# Side-chain requirements of a minibinder against an LprI family protein

The target is a lysozyme inhibitor LprI family protein from Reyranella sp., with the sequence: MINSKRTTSLRAALAAAISGLLATASLAADPPDKGCSQVQDYKEMVECHRLDAETTNAKVGEAYELLMKRLGASSAAEKLGQSQKAWLEYRSSYCAFMASANEGGSIVPTIHASCYARIARSRLHELEYQVDCKEGYLGCFRQR

The starting design is a three-helix minibinder of 79 residues: MPPSKEELEEVERELREIYEEMMEEIKEKGGLSPEEVRKVMNRWATKIAEEVMNEEGLNLEQFLAVAAYVRSFFRKLME

Modelled complex:
């Protein structure tokens, strides 16, 4: 139980100490995401990551459905379907693993959402190569 | 900007006080497995990160770094 009588200077000092340590970790800085790294209010941060996960994963679903329609009833469609099933299982299990480092803490759902969004962006990049298949591209199926 | 040595000493003093409160909770519950203790520690560390965020503003990466720093400090005390 954290006592509210602790001074404002404690919170400021802790933030300053931690911020100084974070500056030395800038070598592993993530690329700018779609604005969630700019959000510093707790409730807004939580909502930002939740919506980002929903939006990015919906885009993956849309790209996947477009490709399945393009491929029709084919062995290629079967293989893409198998890859999507594997990807969904990978996303679920890996993000559960990543979030478990903070199990017990209130931030767990937000870590999970952040993980879902990051993995969805990677998958979306793969699927967009397929969606944007042009003549001369290797390993993709053109729109007919 | 790195914190002064005086600021770090104050932070450590306050974290030791919070650590003792956490350990009293662990003792009162009794019989906690190592996993249950880890979950309690995560709860206390994220509460501290929430308080820092309320004063200074943090994004998720910074929030998790604060929580990790607190956990590392607490684990050293438990050794």
């Amino acid at each position: 139980m954290i006592n509210s009588k602790r001074t404002t200077s404690l919170r400021a000092a802790l933030a300053a100490a931690i911020s100084g340590l974070l500056a030395t970790a800038s070598l592993a800085a993530d690329p700018p995401d779609k604005g969630c790294s700019q959000v510093q209010d707790y409730k807004e941060m939580v909502e930002c990551h939740r919506l980002d996960a929903e939006t990015t994963n919906a885009k993956v679903g849309e790209a996947y459905e477009l490709l399945m329609k393009r491929l029709g009833a084919s062995s290629a469609a079967e293989k893409l379907g198998q890859s999507q099933k594997a990807w969904l299982e990978y996303r679920s299990s890996y993000c559960a693993f990543m979030a478990s480092a903070n199990e017990g803490g209130s931030i767990v759902p937000t870590i999970h959402a952040s993980c879902y969004a990051r993995i969805a962006r990677s998958r979306l990049h793969e699927l967009e190569y397929q969606v944007d298949c042009k003549e001369g591209y290797l390993g993709c199926f053109r729109q007919r | 900007m790195p914190p002064s040595k005086e600021e770090l000493e104050e932070v450590e003093r306050e974290l030791r006080e919070i650590y003792e409160e956490m350990m009293e909770e662990i003792k009162e519950k009794g019989g906690l497995s190592p996993e249950e203790v880890r979950k309690v520690m995560n709860r206390w560390a994220t509460k501290i990160a929430e308080e820092v965020m309320n004063e200074e503003g943090l994004n998720l990466e910074q929030f998790l770094a604060v929580a990790a720093y607190v956990r590392s400090f607490f684990r050293k005390l438990m050794e």

The site on the target has three parts: an N-terminal segment running from Met1 through a largely hydrophobic helix to Leu22, a patch around Tyr42 and Met45, and a loop from Ala101 to Ser106 that leads into a helix bearing Ile107 and Ile111. Binder helix 1 lies against the N-terminal segment, while helices 2 and 3 reach all three parts.

All structures and outcomes here are computed predictions, and none has been tested by experiment. Each candidate is made from, and compared with, the best design so far, called the incumbent.

## The contact faces of helices 2 and 3

The first candidate combines K39S and Q62M. Binder Lys39 lies against the target's Glu103 and Gly104, forming a salt bridge with the former, and binder Gln62 rests on target Leu22. Scored against the target, this variant shows a large loss in predicted affinity. Met62 keeps target Leu22 and adds Ser19, but Ser39 hardly reaches the loop, and binder Arg38 loses its hydrogen bond to the backbone of target Ser100. A weaker hold on the loop is the likely cause, although the two changes are not separated.

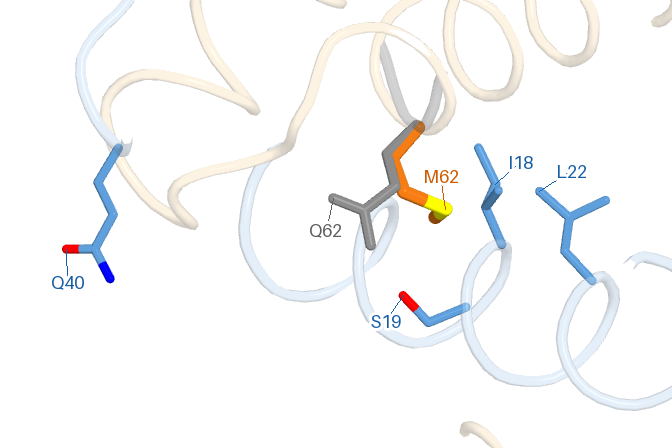
The Q62M change, with the old side chain in gray, the new one in orange, and target Ile18, Ser19, Leu22 and Gln40 in blue. In every panel, a dashed line is a polar contact in that particular model; the text counts only contacts that most of the models share.

L60P replaces a helix 3 leucine that sits among the target's Met45, His49, Ile107 and Thr110. With the binder so modified, its predicted affinity falls steeply. No reliable bound arrangement emerges. Proline probably removes much of the hydrophobic contact, and its constrained backbone may also disturb the start of the helix.

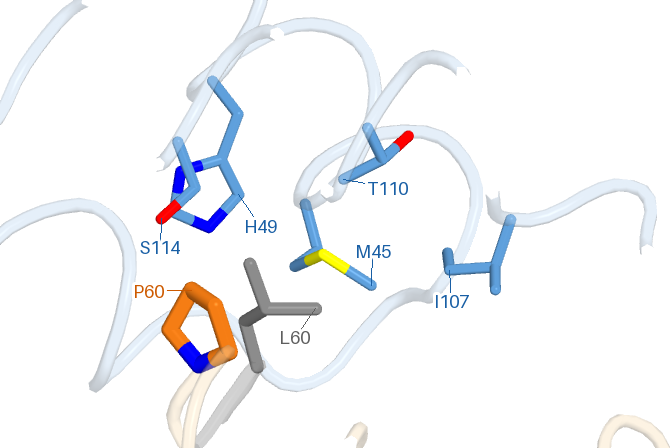
L60P beside target Met45, His49, Ile107, Thr110 and Ser114.

M53F alters a helix 2 methionine that lies across target Gln40, Asp41, Tyr42 and Met45. The change decreases the binder's computed affinity. Phe53 meets the same residues, but binder Leu60 loses target Met45, binder Leu64 loses target Ile107, and the hydrogen bond from binder Arg38 disappears. The rigid ring seems to fit only by displacing its neighbours.

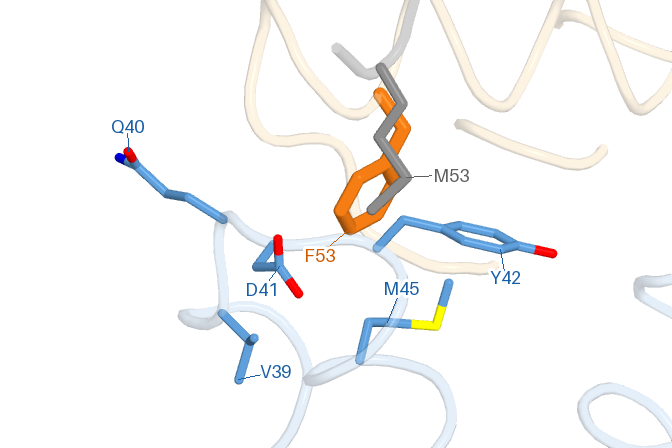
M53F with target Val39, Gln40, Asp41, Tyr42 and Met45.

F63A removes the helix 3 ring that spans target Tyr42 and Ile107. The variant's affinity is predicted to sink below the incumbent's. Ala63 only grazes Ile107, and binder Met53 parts from target Gln40 and Asp41, suggesting that the ring both fills space and steadies nearby packing.

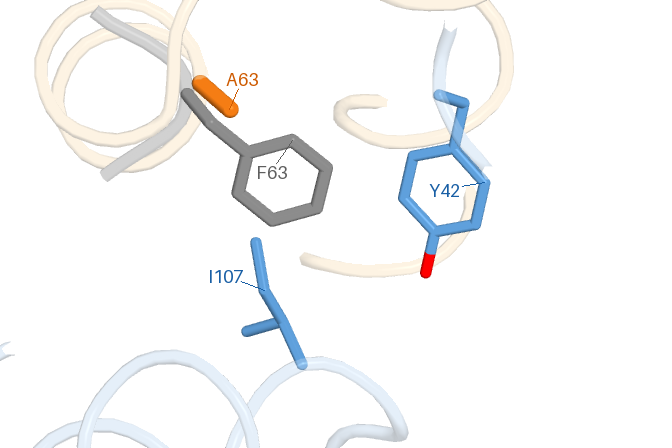
F63A with target Tyr42 and Ile107.

F63S exchanges the same ring, between target Tyr42 and Ile107, for a small polar group. The result is a large loss in modelled affinity. Ser63 makes no lasting contact, and new contacts from binder Thr46 to target Asn102 and binder Asn54 to the backbone of target Tyr42 do not compensate. A hydroxyl probably suits this nonpolar surface even less than a methyl does.

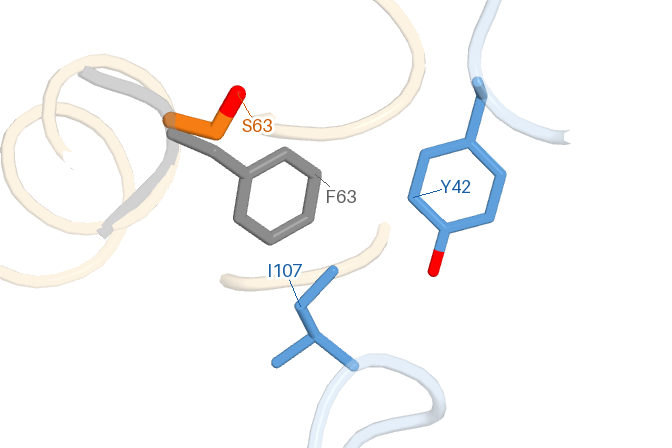
F63S with target Tyr42 and Ile107.

It is through L64T that the binder is next modified, at a leucine touching target Ile107 and Ile111, and its expected affinity falls sharply. The complex cannot be modelled with confidence. Threonine is shorter, more polar and less favorable in a helix, any of which could undermine packing against these isoleucines.

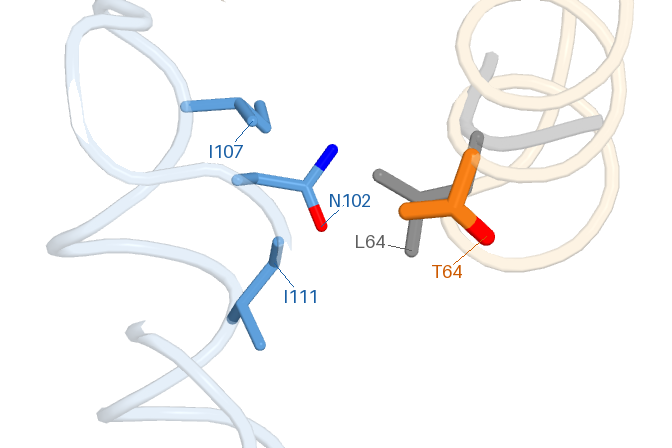
L64T near target Asn102, Ile107 and Ile111.

E21L and F63D replace binder Glu21, salt-bridged to target Arg6, and the ring lying on target Tyr42 and Ile107. Together they greatly decrease predicted affinity. No dependable pose is found. Burying a carboxylate at position 63 is plausibly costly, in keeping with the alanine and serine results, but the share due to E21L is unknown.

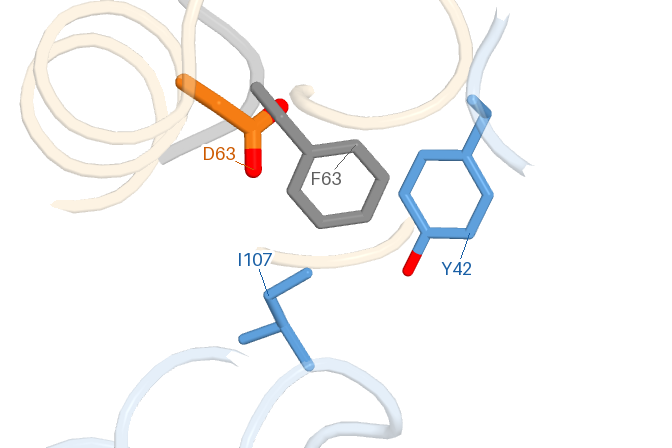
F63D with target Tyr42 and Ile107.

## The target loop around Asn102

T46N changes a helix 2 threonine whose only partner is target Gly105. The variant's affinity is predicted to rise above the incumbent's. Asn46 keeps that contact, packs against target Ile107, and hydrogen-bonds to target Asn102 and the backbone of Ser106 and Ile107. An amide can both donate and accept hydrogen bonds, which probably suits the exposed backbone of this loop. T46N is carried forward in the new incumbent.

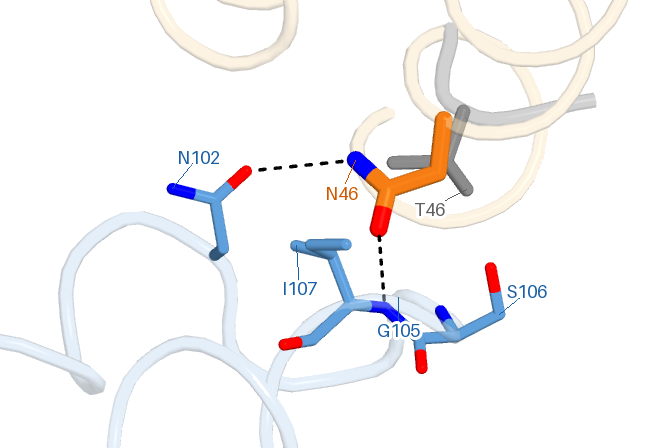
T46N with target Asn102, Gly105, Ser106 and Ile107.

The next candidate pairs E17Y with N42G. Binder Glu17 forms a salt bridge with target Arg6, while binder Asn42 rests on target Asn102 and hydrogen-bonds to the backbone of Ala101 and Glu103. The prediction is a large loss in affinity. The binder cannot be placed reliably. Glycine offers no amide side chain to the loop and may loosen helix 2, though removing the charge at position 17 could also contribute.

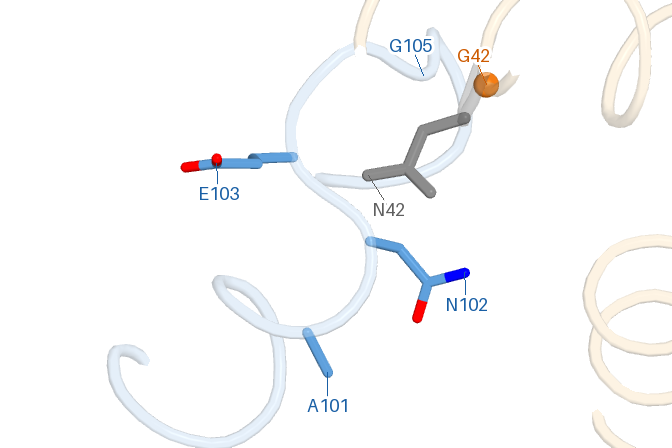
N42G with target Ala101, Asn102, Glu103 and Gly105.

## The flank along the target's N-terminal segment

K47I modifies the binder at a helix 2 lysine with no persistent target contact, and computed affinity holds about steady. Ile47 merely brushes target Ile2, apparently too lightly to matter, and the change is not kept.

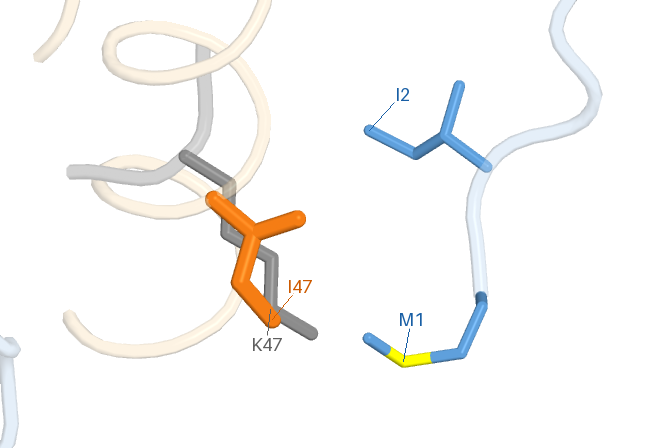
K47I near target Met1 and Ile2.

K47M puts a longer, flexible hydrophobe in place of the same unengaged lysine. The change does not appreciably alter predicted affinity. Met47 does pack against target Ile2; meanwhile binder Glu51 gains target Arg11, binder Glu55 shifts from Arg11 to target Ala15, and binder Glu14 leaves target Arg6. Contact with a presumably mobile chain end seems to be worth little, and the incumbent stands.

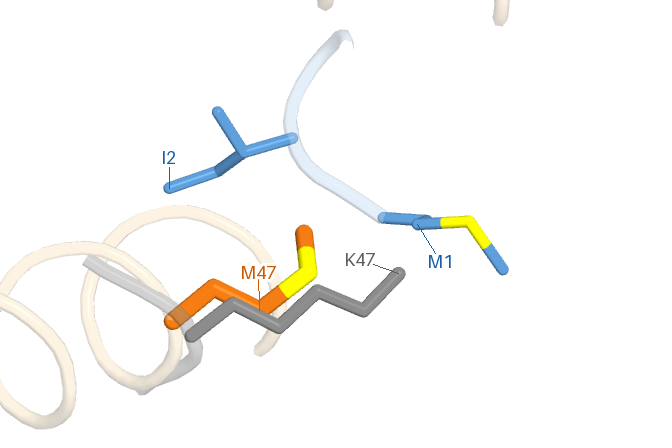
K47M near target Met1 and Ile2.

E55Y replaces a glutamate, late in helix 2, that lies against target Arg11. The variant's modelled affinity sinks far below the incumbent's. Tyr55 settles on target Ala12 and Ala15 instead, while binder Glu14 loses target Arg6 and binder Asn46 loses its hydrogen bond to target Asn102. The bulky ring may shift the whole binder, and removing an acid beside an arginine may add to the cost.

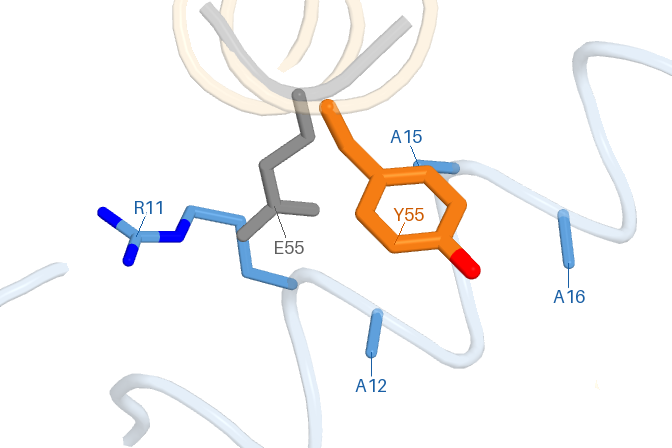
E55Y with target Arg11, Ala12, Ala15 and Ala16.

E7S and Q62K alter binder Glu7, which has no stable partner, and binder Gln62, which touches target Leu22. Scored against the target, the pair gives essentially no change in predicted affinity. Ser7 skims target Ala13 and Ala17, and Lys62 keeps only slight contact with Leu22. Binder Ile18 and Glu51 gain target Ile2 and Arg11 respectively, while binder Met53 loses target Gln40. Both changed positions appear peripheral, and neither change is retained.

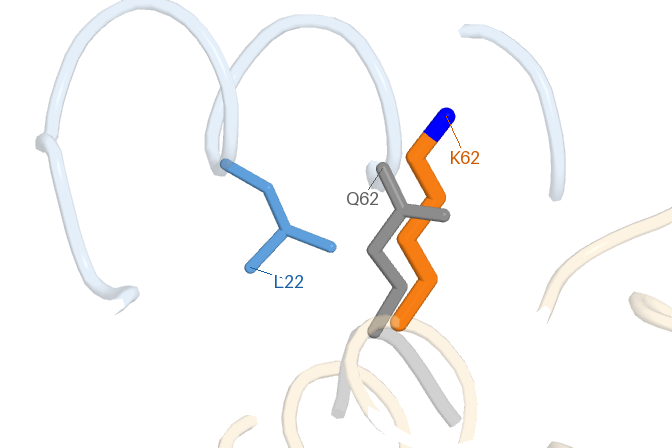
Q62K beside target Leu22.

K39A and I48P both fall in helix 2, where Lys39 lies on target Glu103 and Gly104, and Ile48 lightly touches target Ile2 and Leu14. With these changes, expected affinity falls steeply. No trustworthy complex results. A proline in mid-helix probably disrupts the scaffold that presents the loop contacts, although its effect cannot be separated from the loss of the lysine.

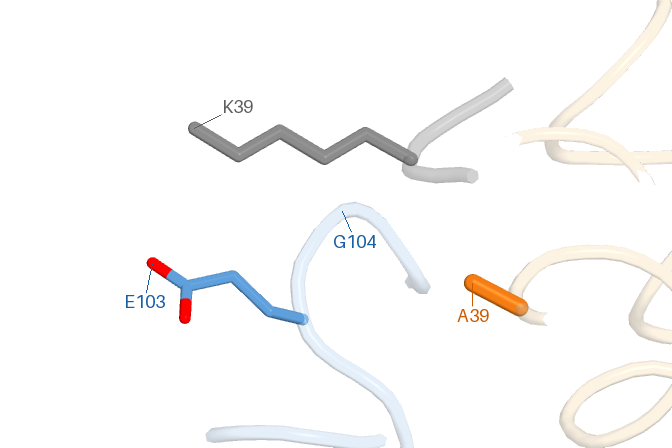
K39A, with the variant laid onto the earlier design's pose, near target Glu103 and Gly104.

## Contacts around target Tyr42, Arg6 and Ile107

E51D and M53K change binder Glu51, which touches target Ile2, and binder Met53, which covers target Gln40, Asp41, Tyr42 and Met45. The pair strongly decreases computed affinity. Asp51 turns to target Arg11. Lys53 still lies on Tyr42 and Met45 and hydrogen-bonds to the backbone of target Val39 and Gln40, but binder Asn46 loses its bond to target Asn102. The new bonds may not repay the cost of partly burying a charge, though either change could be responsible.

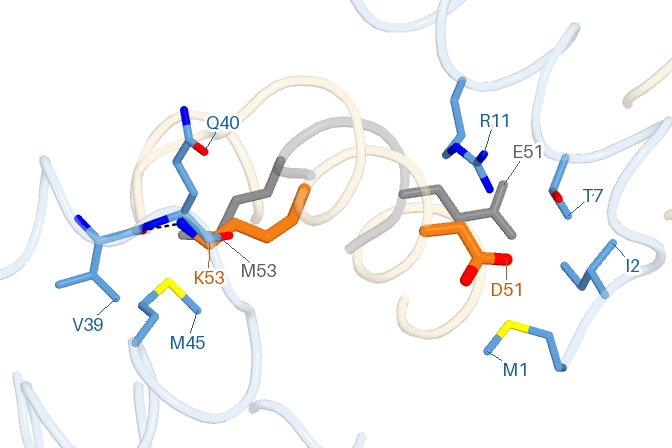
M53K and E51D with target residues including Ile2, Arg11, Val39, Gln40 and Met45.

N46H and F63Y replace the binder asparagine bonded to target Asn102, Ser106 and Ile107 and the phenylalanine spanning target Tyr42 and Ile107. This variant's affinity is expected to sink far below the incumbent's. His46 keeps the bond to Asn102 but not those to the backbone, and Tyr63 retains only Ile107. Binder Glu14, Met53 and Leu64 also lose contacts. Both positions may be sensitive to exact shape, but this candidate isolates neither.

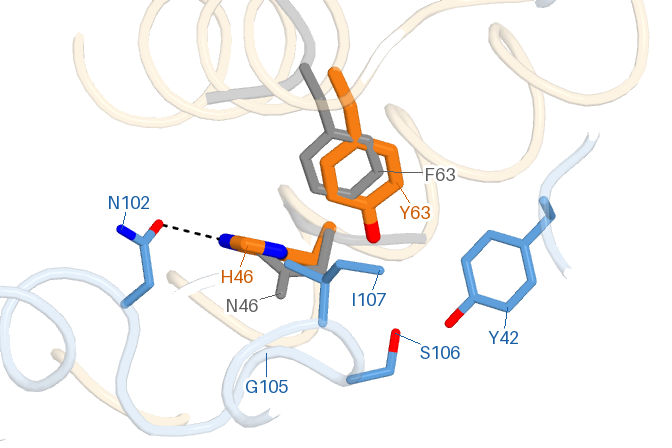
N46H and F63Y with target Tyr42, Asn102, Gly105, Ser106 and Ile107.

E14V changes a helix 1 glutamate lying against target Arg6 and Leu10. The variant shows about the same predicted affinity as the incumbent. Val14 scarcely reaches Leu10, so the packing at this position probably contributes little, and Glu14 stays.

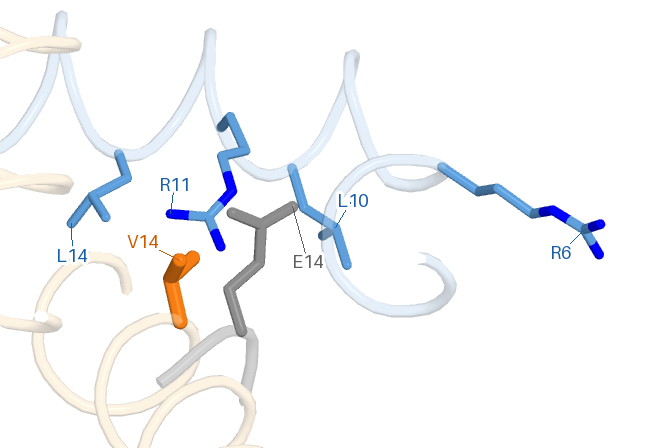
E14V with target Arg6, Leu10, Arg11 and Leu14.

N59T and L60F modify adjacent binder residues: Asn59, in a loop touching target Ser37, and Leu60, set among target Met45, His49, Ile107 and Thr110. The binder's modelled affinity rises. Phe60 keeps the leucine's partners and extends to target Ile111 and Ser114, whereas Thr59 only brushes target Ser37, Val39 and Gln40. Elsewhere, binder Glu56 gains target Ala12, and binder Glu21 loses its salt bridge to target Arg6. Fuller occupation of the pocket is a plausible explanation, although neither change is tested alone. Both are carried forward.

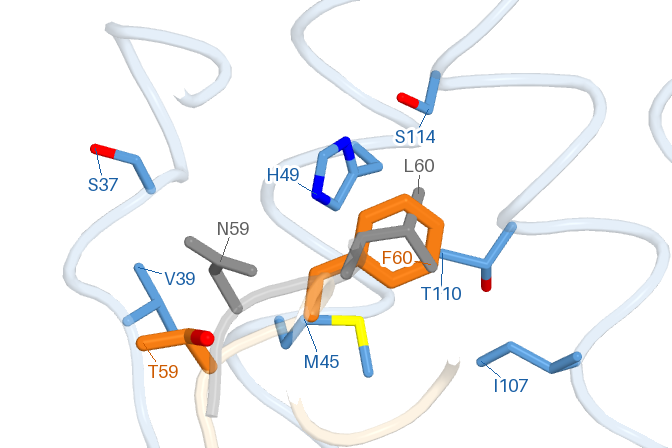
L60F and N59T with target Ser37, Val39, Met45, His49, Ile107, Thr110 and Ser114.

## The interface as a whole

The best design carries T46N, N59T and L60F. It has a confidently modelled interface and is predicted to bind far better than the starting design. Its sequence is: MPPSKEELEEVERELREIYEEMMEEIKEKGGLSPEEVRKVMNRWANKIAEEVMNEEGLTFEQFLAVAAYVRSFFRKLME

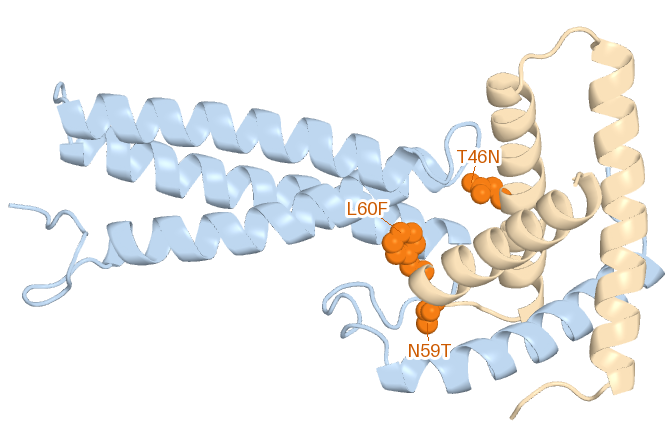
The final complex, with the target in pale blue, the binder in pale orange, and the side chains changed by T46N, N59T and L60F as orange spheres.

The predictions favor a closely fitted hydrophobic core against the target's Tyr42, Met45, Ile107 and Ile111. On the binder, this means a flexible methionine at 53, phenylalanine at 63, leucine at 64 and a large nonpolar residue at 60, where phenylalanine does best in company with Thr59. Beside the core, they favor an asparagine at 46 that bonds to the target's loop backbone. Binder Asn42 and the basic Arg38 and Lys39, which face target Glu103, appear to support that hold, though the evidence comes only from contacts and paired changes.

Binder positions 7, 14, 47 and 62 tolerate some substitution without predicted benefit, but the flank is not uniformly permissive, since glutamate is strongly preferred to tyrosine at 55. The predictions disfavor small, polar or charged residues in the core, an aromatic ring at 53, and proline or glycine at the helical contact positions tried. A new contact appears worthwhile only when the core packing and the hydrogen bonds to the loop survive it.